# Side-chain swaps in a minibinder against a YCII-related protein

The target was a YCII-related domain-containing protein from Actinomycetes. Its site comprised an acid-rich helical stretch with neighbouring strands and loops.

Target sequence: MGQYIIAFNDEWVQPHTDEELLAKDEAVSAVVQEMHDAGIWVFGNGGIDASTLVCSVVAEDGAPVFSDGPYVETKEHLGGFCVIDVPDDEAARDWAGRVAVALDWPQEVHRFPPSPSEQARQRLEAAHSGTTTHVQEK

Starting binder, 75 residues: MSAEARARLRRLVRKSSADIDALTDEELVELIALYREAAADGMSPALAILYRSIRERISRRARRRGSRVLERALR

Predicted complex (target, then binder):
Amino acid sequence: MGQYIIAFNDEWVQPHTDEELLAKDEAVSAVVQEMHDAGIWVFGNGGIDASTLVCSVVAEDGAPVFSDGPYVETKEHLGGFCVIDVPDDEAARDWAGRVAVALDWPQEVHRFPPSPSEQARQRLEAAHSGTTTHVQEK
Amino acid sequence: MSAEARARLRRLVRKSSADIDALTDEELVELIALYREAAADGMSPALAILYRSIRERISRRARRRGSRVLERALR
């Protein structure tokens, strides 16, 4: 199992009619419902753009310094994302494909590294399997 | 959100897209409430983009008509 982010930038979204957006909402909501039913949904939300910006913040001498605008001006901006917990890259790719088809706009997929707790569990399971096999040979 | 509430949301969106002045203030307040209900369930990016446009249209209408009911609902 691993966590993956499926994300898009606001600039990748072409103009749509209201009716097209309603149809896309229905299609992507069905995909998200399947993610919930499969137990893989972690978190997600859409509709991020300049109007949703709360602040930027930097550390200065160990304290936060806030500004109302973006940290820097860029060409592309986060538009939305979700995080899913799936067995491997192929599963993440398949789910992201279904999201991209439902919305009819591009998505990018990144893998998060396993959490420290997950890494510790994997090391413990590997040690148990190796110990069991070695004992059987004796 | 129920299937009936989602169908109602879709109908109000279509009506507002055709002509926002064809809707009553009560219907626009209902549209805002249905959007908030949908947002509580996890907002799709398509619905979020759509509502942003509709919210702007409702805000302009509230200013044109001096509607305190719509102004409060938008908060």

All structures were predicted, and every binding outcome was calculated from them rather than measured.

The binder presented its first and third helices, along with the loop preceding the third, to the site. Both helices faced the target stretch from Asp18 to Asp25, and the third also reached target Phe8, Gly46, Leu103 and Trp105. The starting design served as the initial running best.

## 1. P45R, A48S and L50M

Together, P45R, A48S and L50M were predicted to be damaging. In the binder's third helix, Pro45 had rested against target Phe8, Gly46, Leu103 and Trp105. Arginine gave up Leu103 while forming salt bridges with target Asp10 and Asp49. Met50 kept target Leu21 and Leu22 but lost Asp18, and position 48 remained peripheral. The new charge pairs may not have compensated for poorer packing.

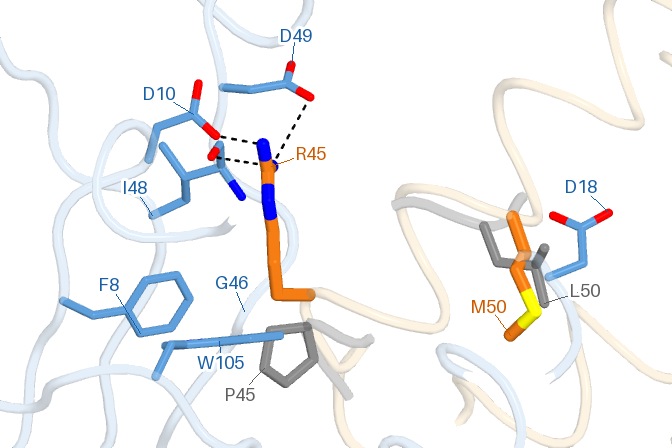
P45R and L50M near target Phe8, Asp10, Asp18, Asp49 and Trp105, with old side chains gray, new ones orange and target residues blue. In every panel, a dashed line is a polar contact in that particular model; only those that persist from model to model count as bonds in the text.

## 2. S17T, L50G and R57A

The combination of S17T, L50G and R57A was predicted to be tolerated, without improving on the running best. Binder positions 17 and 57 lost their hydrogen bond and salt bridge to target Asp18, and Gly50 only grazed the surface that leucine had covered. New first-helix contacts, including a salt bridge from binder Arg6 to target Glu26, may have offset these losses.

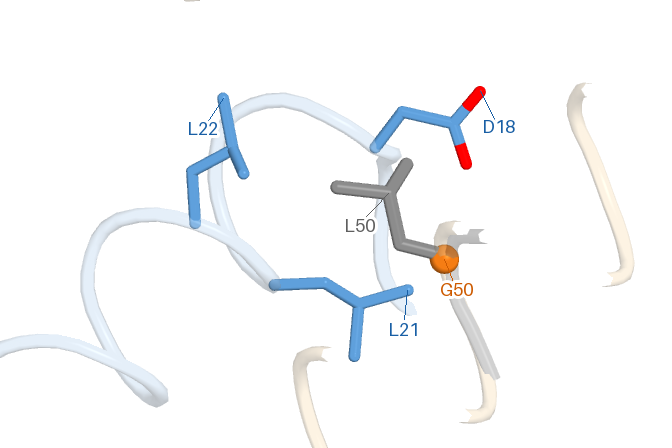
L50G beside target Asp18, Leu21 and Leu22.

## 3. L50E

The calculation strongly disfavored L50E. Binder Leu50 had lain against target Asp18, Leu21 and Leu22, whereas the glutamate design had no reliable placement on the target. A carboxylate probably suited this spot poorly, being costly to bury against leucines and repelled by the aspartate.

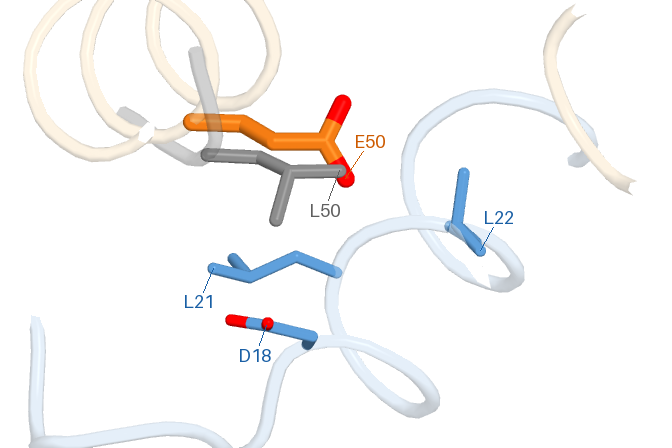
L50E laid onto the earlier design's pose, near target Asp18, Leu21 and Leu22.

## 4. R52E

R52E left predicted binding essentially unchanged, and the running best stood. Arg52, in the binder's third helix, had formed a salt bridge with target Asp49, while glutamate made no lasting contact. That bridge appeared dispensable, perhaps because exposed charge pairs gain little over interacting with water.

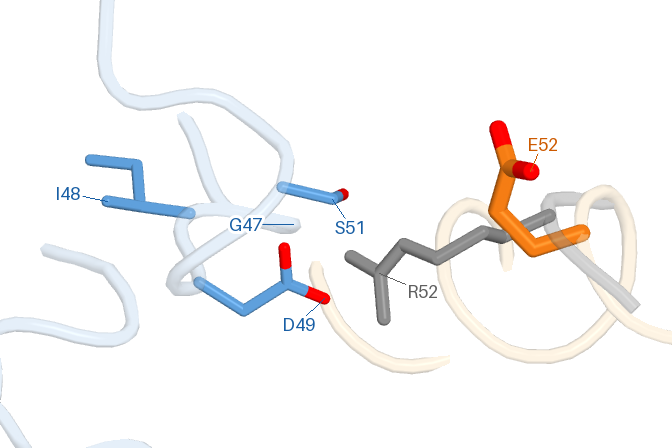
R52E near target Gly47, Ile48, Asp49 and Ser51.

## 5. S17I

With S17I, the binder was predicted to bind more tightly, and this design became the running best. Ser17, in the first helix, had hydrogen-bonded to target Asp18. Isoleucine gave up that bond but packed against target Asp18, Glu19 and Leu22, while binder Arg10 gained contact with target Glu26. Covering the leucine and the carbon portions of the acidic side chains was probably worth more than the hydrogen bond.

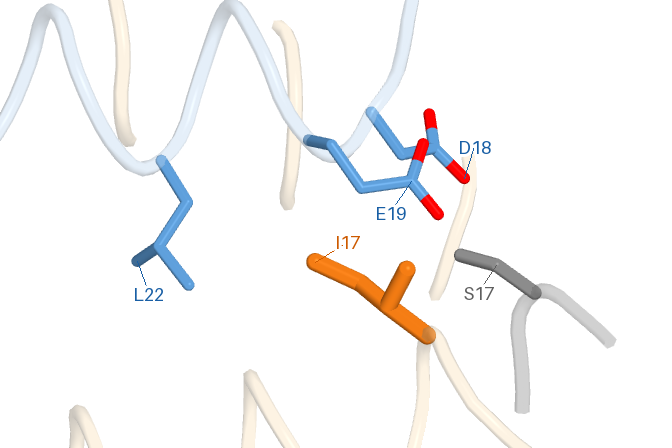
S17I beside target Asp18, Glu19 and Leu22.

## 6. L50V

The predicted effect of L50V was negative. Binder Leu50 had spanned target Asp18, Leu21 and Leu22, but valine reached only Leu21. Valine is shorter and branches near the backbone, which may have compromised both the fit and the helix.

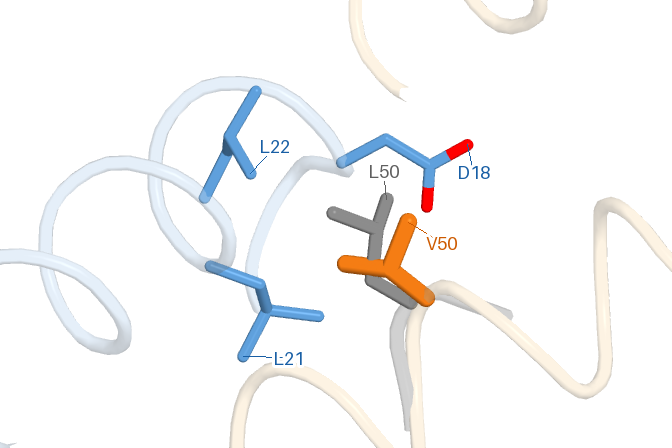
L50V beside target Asp18, Leu21 and Leu22.

## 7. R10Y, M43K and A46G

A design carrying R10Y, M43K and A46G was predicted to bind much more weakly. Tyr10 replaced the binder's salt bridge to target Asp25 with a hydrogen bond. In the binder loop, Lys43 lost the backbone pairing with target Gly46 and lay toward target Ser29 and His36 instead. Gly46 of the binder lacked alanine's packing against target Leu21, Lys24 and Asp25. These changes suggested a displaced loop, but did not single out one swap.

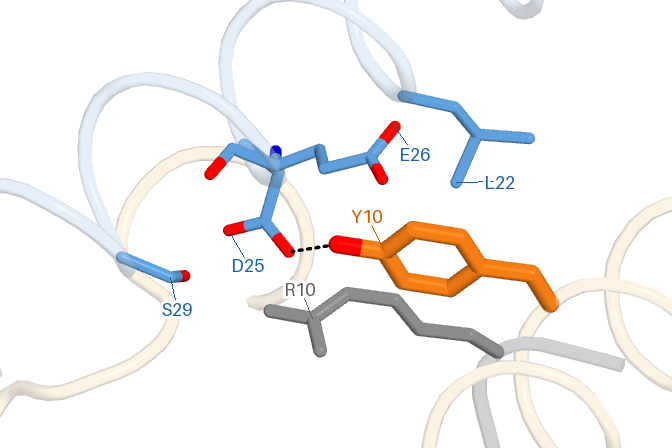
R10Y near target Leu22, Asp25, Glu26 and Ser29.

## 8. L50F

L50F was predicted to be severely damaging. Phenylalanine retained target Asp18 and Leu21 but lost Leu22, and binder Pro45 lost contact with target Gly46. The rigid ring may have shifted the third helix, so nonpolar character alone did not appear sufficient here.

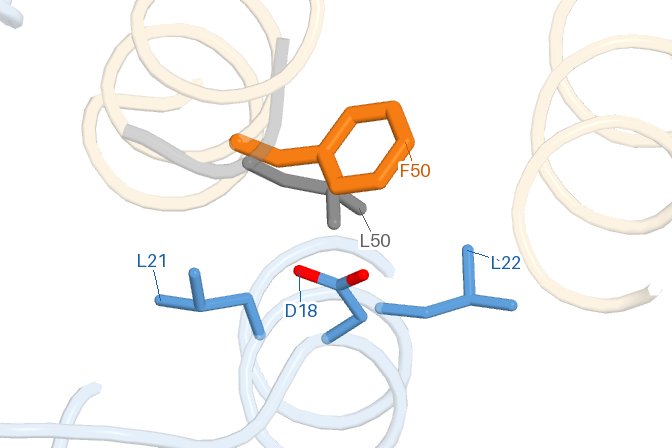
L50F beside target Asp18, Leu21 and Leu22.

## 9. R14K, P45N and L50K

R14K, P45N and L50K were jointly disfavored by a wide margin, and the calculation yielded no dependable binding arrangement. Binder Arg14 had contacted target Leu22 and Glu26, while Pro45 and Leu50 had covered largely nonpolar patches. Placing polar groups on both patches was a plausible cause, although the swaps were not separated.

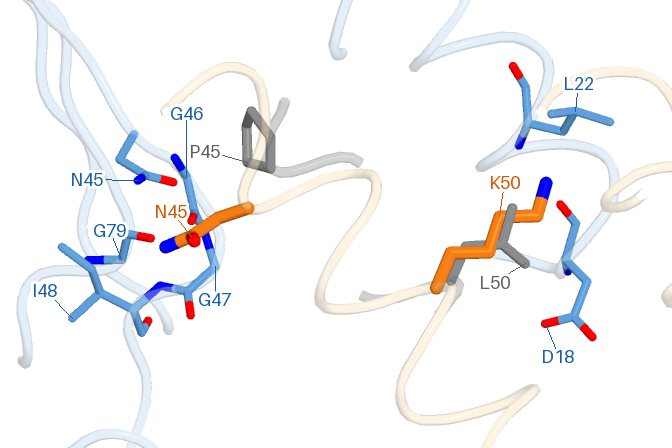
P45N and L50K laid onto the earlier design's pose, near target Asp18, Leu22, Asn45 and Gly46.

## 10. L47A

L47A was predicted to be tolerated but was not carried forward. Alanine touched target Asp25, as leucine had, suggesting that this third-helix position needed little bulk. Elsewhere, binder Arg10 lost its salt bridge to target Asp25, and binder Ser53 gained a hydrogen bond to target Asp18.

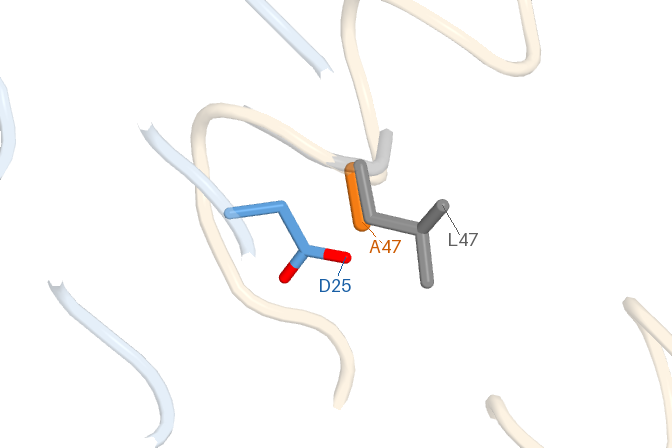
L47A beside target Asp25.

## 11. A3P, V13L and S53R

The calculation favored A3P, V13L and S53R together, making this design the running best. Binder Leu13 packed against target Leu22, which valine had only brushed. Arg53 reached farther than serine, forming a salt bridge with target Asp18 and a hydrogen bond to the backbone of target His16. Position 3 stayed clear of the target. Better nonpolar coverage and charge pairing could each have contributed.

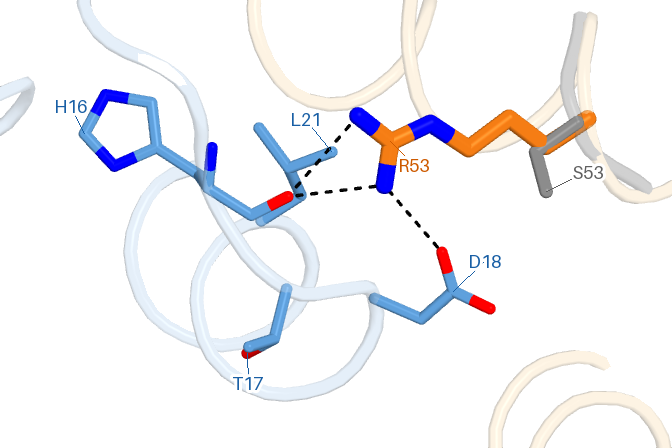
S53R near target His16, Thr17, Asp18 and Leu21.

## 12. M43H, I49Y and L50Y

Combining M43H, I49Y and L50Y had a strongly negative predicted effect. Binder Tyr49 extended beyond isoleucine's contact with target Leu21 to reach target Phe8, Val13, Trp105 and Asp10, and Tyr50 kept leucine's partners. However, His43 lost the backbone bond to target Gly46, and the binder's first helix lost contacts with target Leu22 and Glu26. The added rings may have disturbed the surrounding fit.

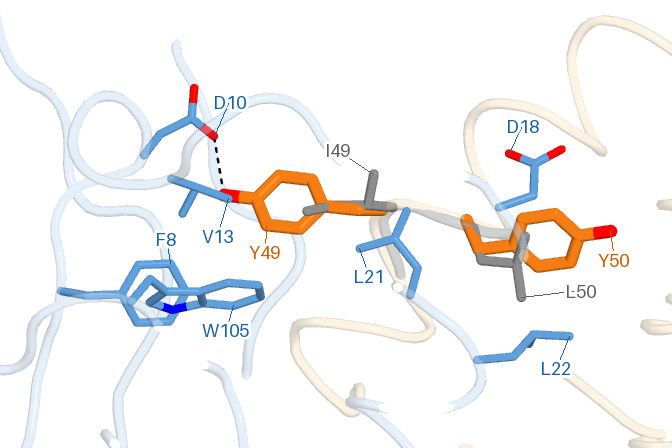
I49Y and L50Y near target Phe8, Asp10, Val13, Leu21, Leu22 and Trp105.

## 13. P45I

The P45I design was predicted to bind more weakly. Isoleucine preserved the contacts with target Phe8, Gly46 and Trp105 but, like arginine earlier, missed Leu103. Proline's compact ring probably fitted this patch better and may also have steadied the start of the binder's third helix.

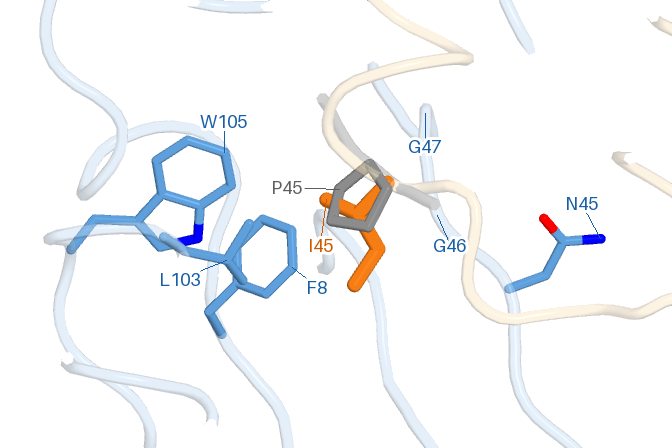
P45I near target Phe8, Gly46, Leu103 and Trp105.

## 14. L50Y

On its own, L50Y was predicted to be damaging. Tyrosine still packed against target Asp18, Leu21 and Leu22, while binder Arg14 lost contact with Leu22. Crowding by the ring was possible, but the contacts explained little of the decline.

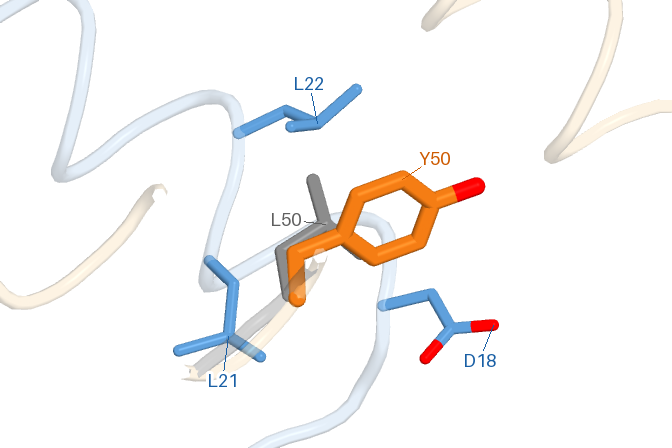
L50Y beside target Asp18, Leu21 and Leu22.

## 15. R6E, P45K and L50F

The set R6E, P45K and L50F was disfavored by the calculation. Binder Lys45 formed a salt bridge with target Asp10 and hydrogen bonds to the target backbone, but lost Leu103. Phe50 kept leucine's partners this time, and position 6 remained marginal. As with Arg45, extra polar contacts did not yield a better design, although the accompanying swaps obscured lysine's own effect.

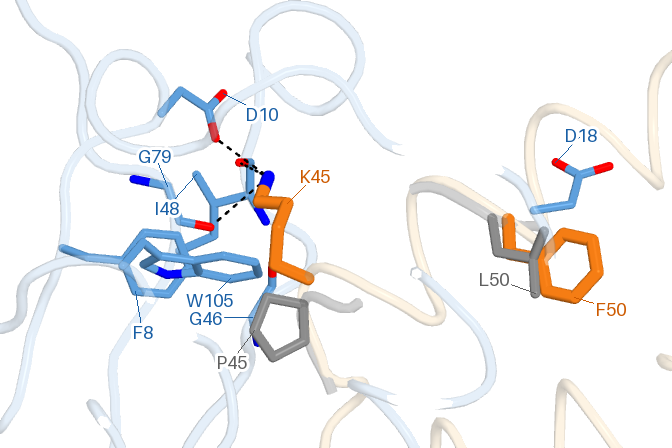
P45K and L50F near target Phe8, Asp10, Asp18, Gly46, Gly79 and Trp105.

## 16. R10W, G42F and S44K

Weaker binding was predicted for R10W, G42F and S44K together. Binder Trp10 packed against target Leu22, Glu26 and Ser29 and hydrogen-bonded to Asp25, replacing arginine's salt bridges. In the binder loop, Phe42 made only glancing contact, Lys44 lost serine's hydrogen bond to target Asp25, and Met43 lost its backbone pairing with target Gly46. Loosened loop anchoring may have contributed.

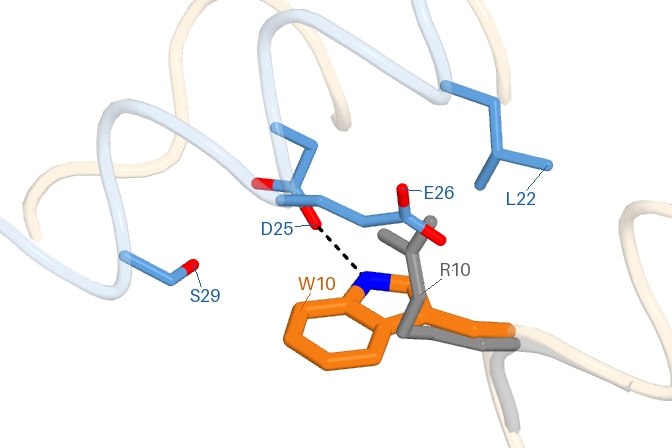
R10W near target Leu22, Asp25, Glu26 and Ser29.

## 17. M43P

M43P was predicted to be advantageous, and the design became the running best. Like methionine, proline made a backbone hydrogen bond with target Gly46 and packed against target Gly47. The unchanged contacts did not explain the gain, but proline may have held the binder loop in a shape suited to binding.

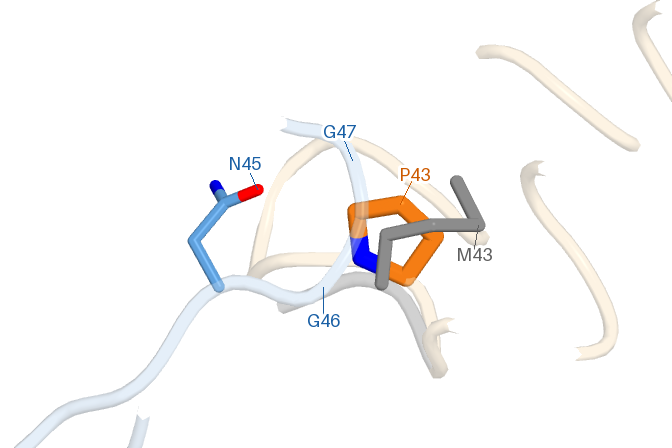
M43P beside target Asn45, Gly46 and Gly47.

## 18. R10Y

Alone, R10Y had a neutral predicted effect and was not retained. Tyrosine exchanged arginine's salt bridges with target Asp25 and Glu26 for packing against Leu22, Asp25 and Glu26 and a hydrogen bond to Asp25. Binder Arg6 took up a salt bridge with Asp25. This suggested that the large loss in design 7 involved M43K or A46G, although the background had since changed.

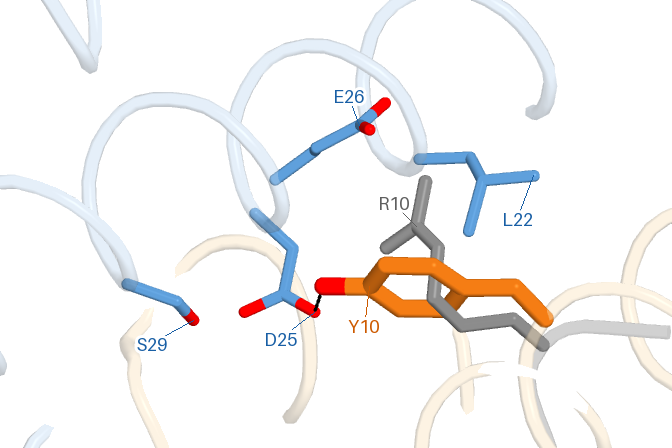
R10Y beside target Leu22, Asp25, Glu26 and Ser29.

## Overall best design and target preferences

Design 17 was the overall best, carrying A3P, V13L, S17I, M43P and S53R. It had a confidently modelled interface and was predicted to bind far more tightly than the start.

Final binder sequence: MSPEARARLRRLLRKSIADIDALTDEELVELIALYREAAADGPSPALAILYRRIRERISRRARRRGSRVLERALR

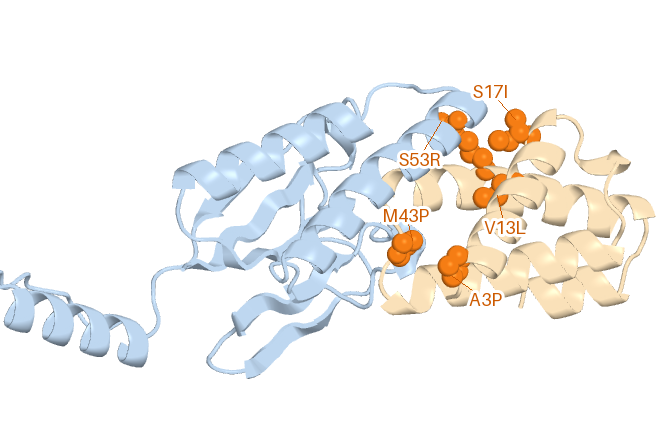
The final complex, with the target pale blue, the binder pale orange and side chains that differ from the start as orange spheres.

The predictions favored aliphatic coverage of target Leu21 and Leu22, supplied by binder Leu13, Ile17, Ala46, Ile49 and Leu50. Every single swap at position 50, whether smaller, aromatic or acidic, was disfavored, and glycine was tolerated only in a combined design. Proline was preferred at binder position 45, against target Phe8, Leu103 and Trp105, and at position 43, where the loop paired with the backbone of target Gly46.

Around this core, the favored design placed binder Arg53 against target Asp18 and Ser44 against target Asp25. Binder positions 10, 47 and 52 were more permissive, and their salt bridges or bulk appeared replaceable. Overall, the predictions favored keeping both prolines and the aliphatic core, while avoiding charges or aromatic rings at position 50 and changes that broke the loop's backbone bond to the target.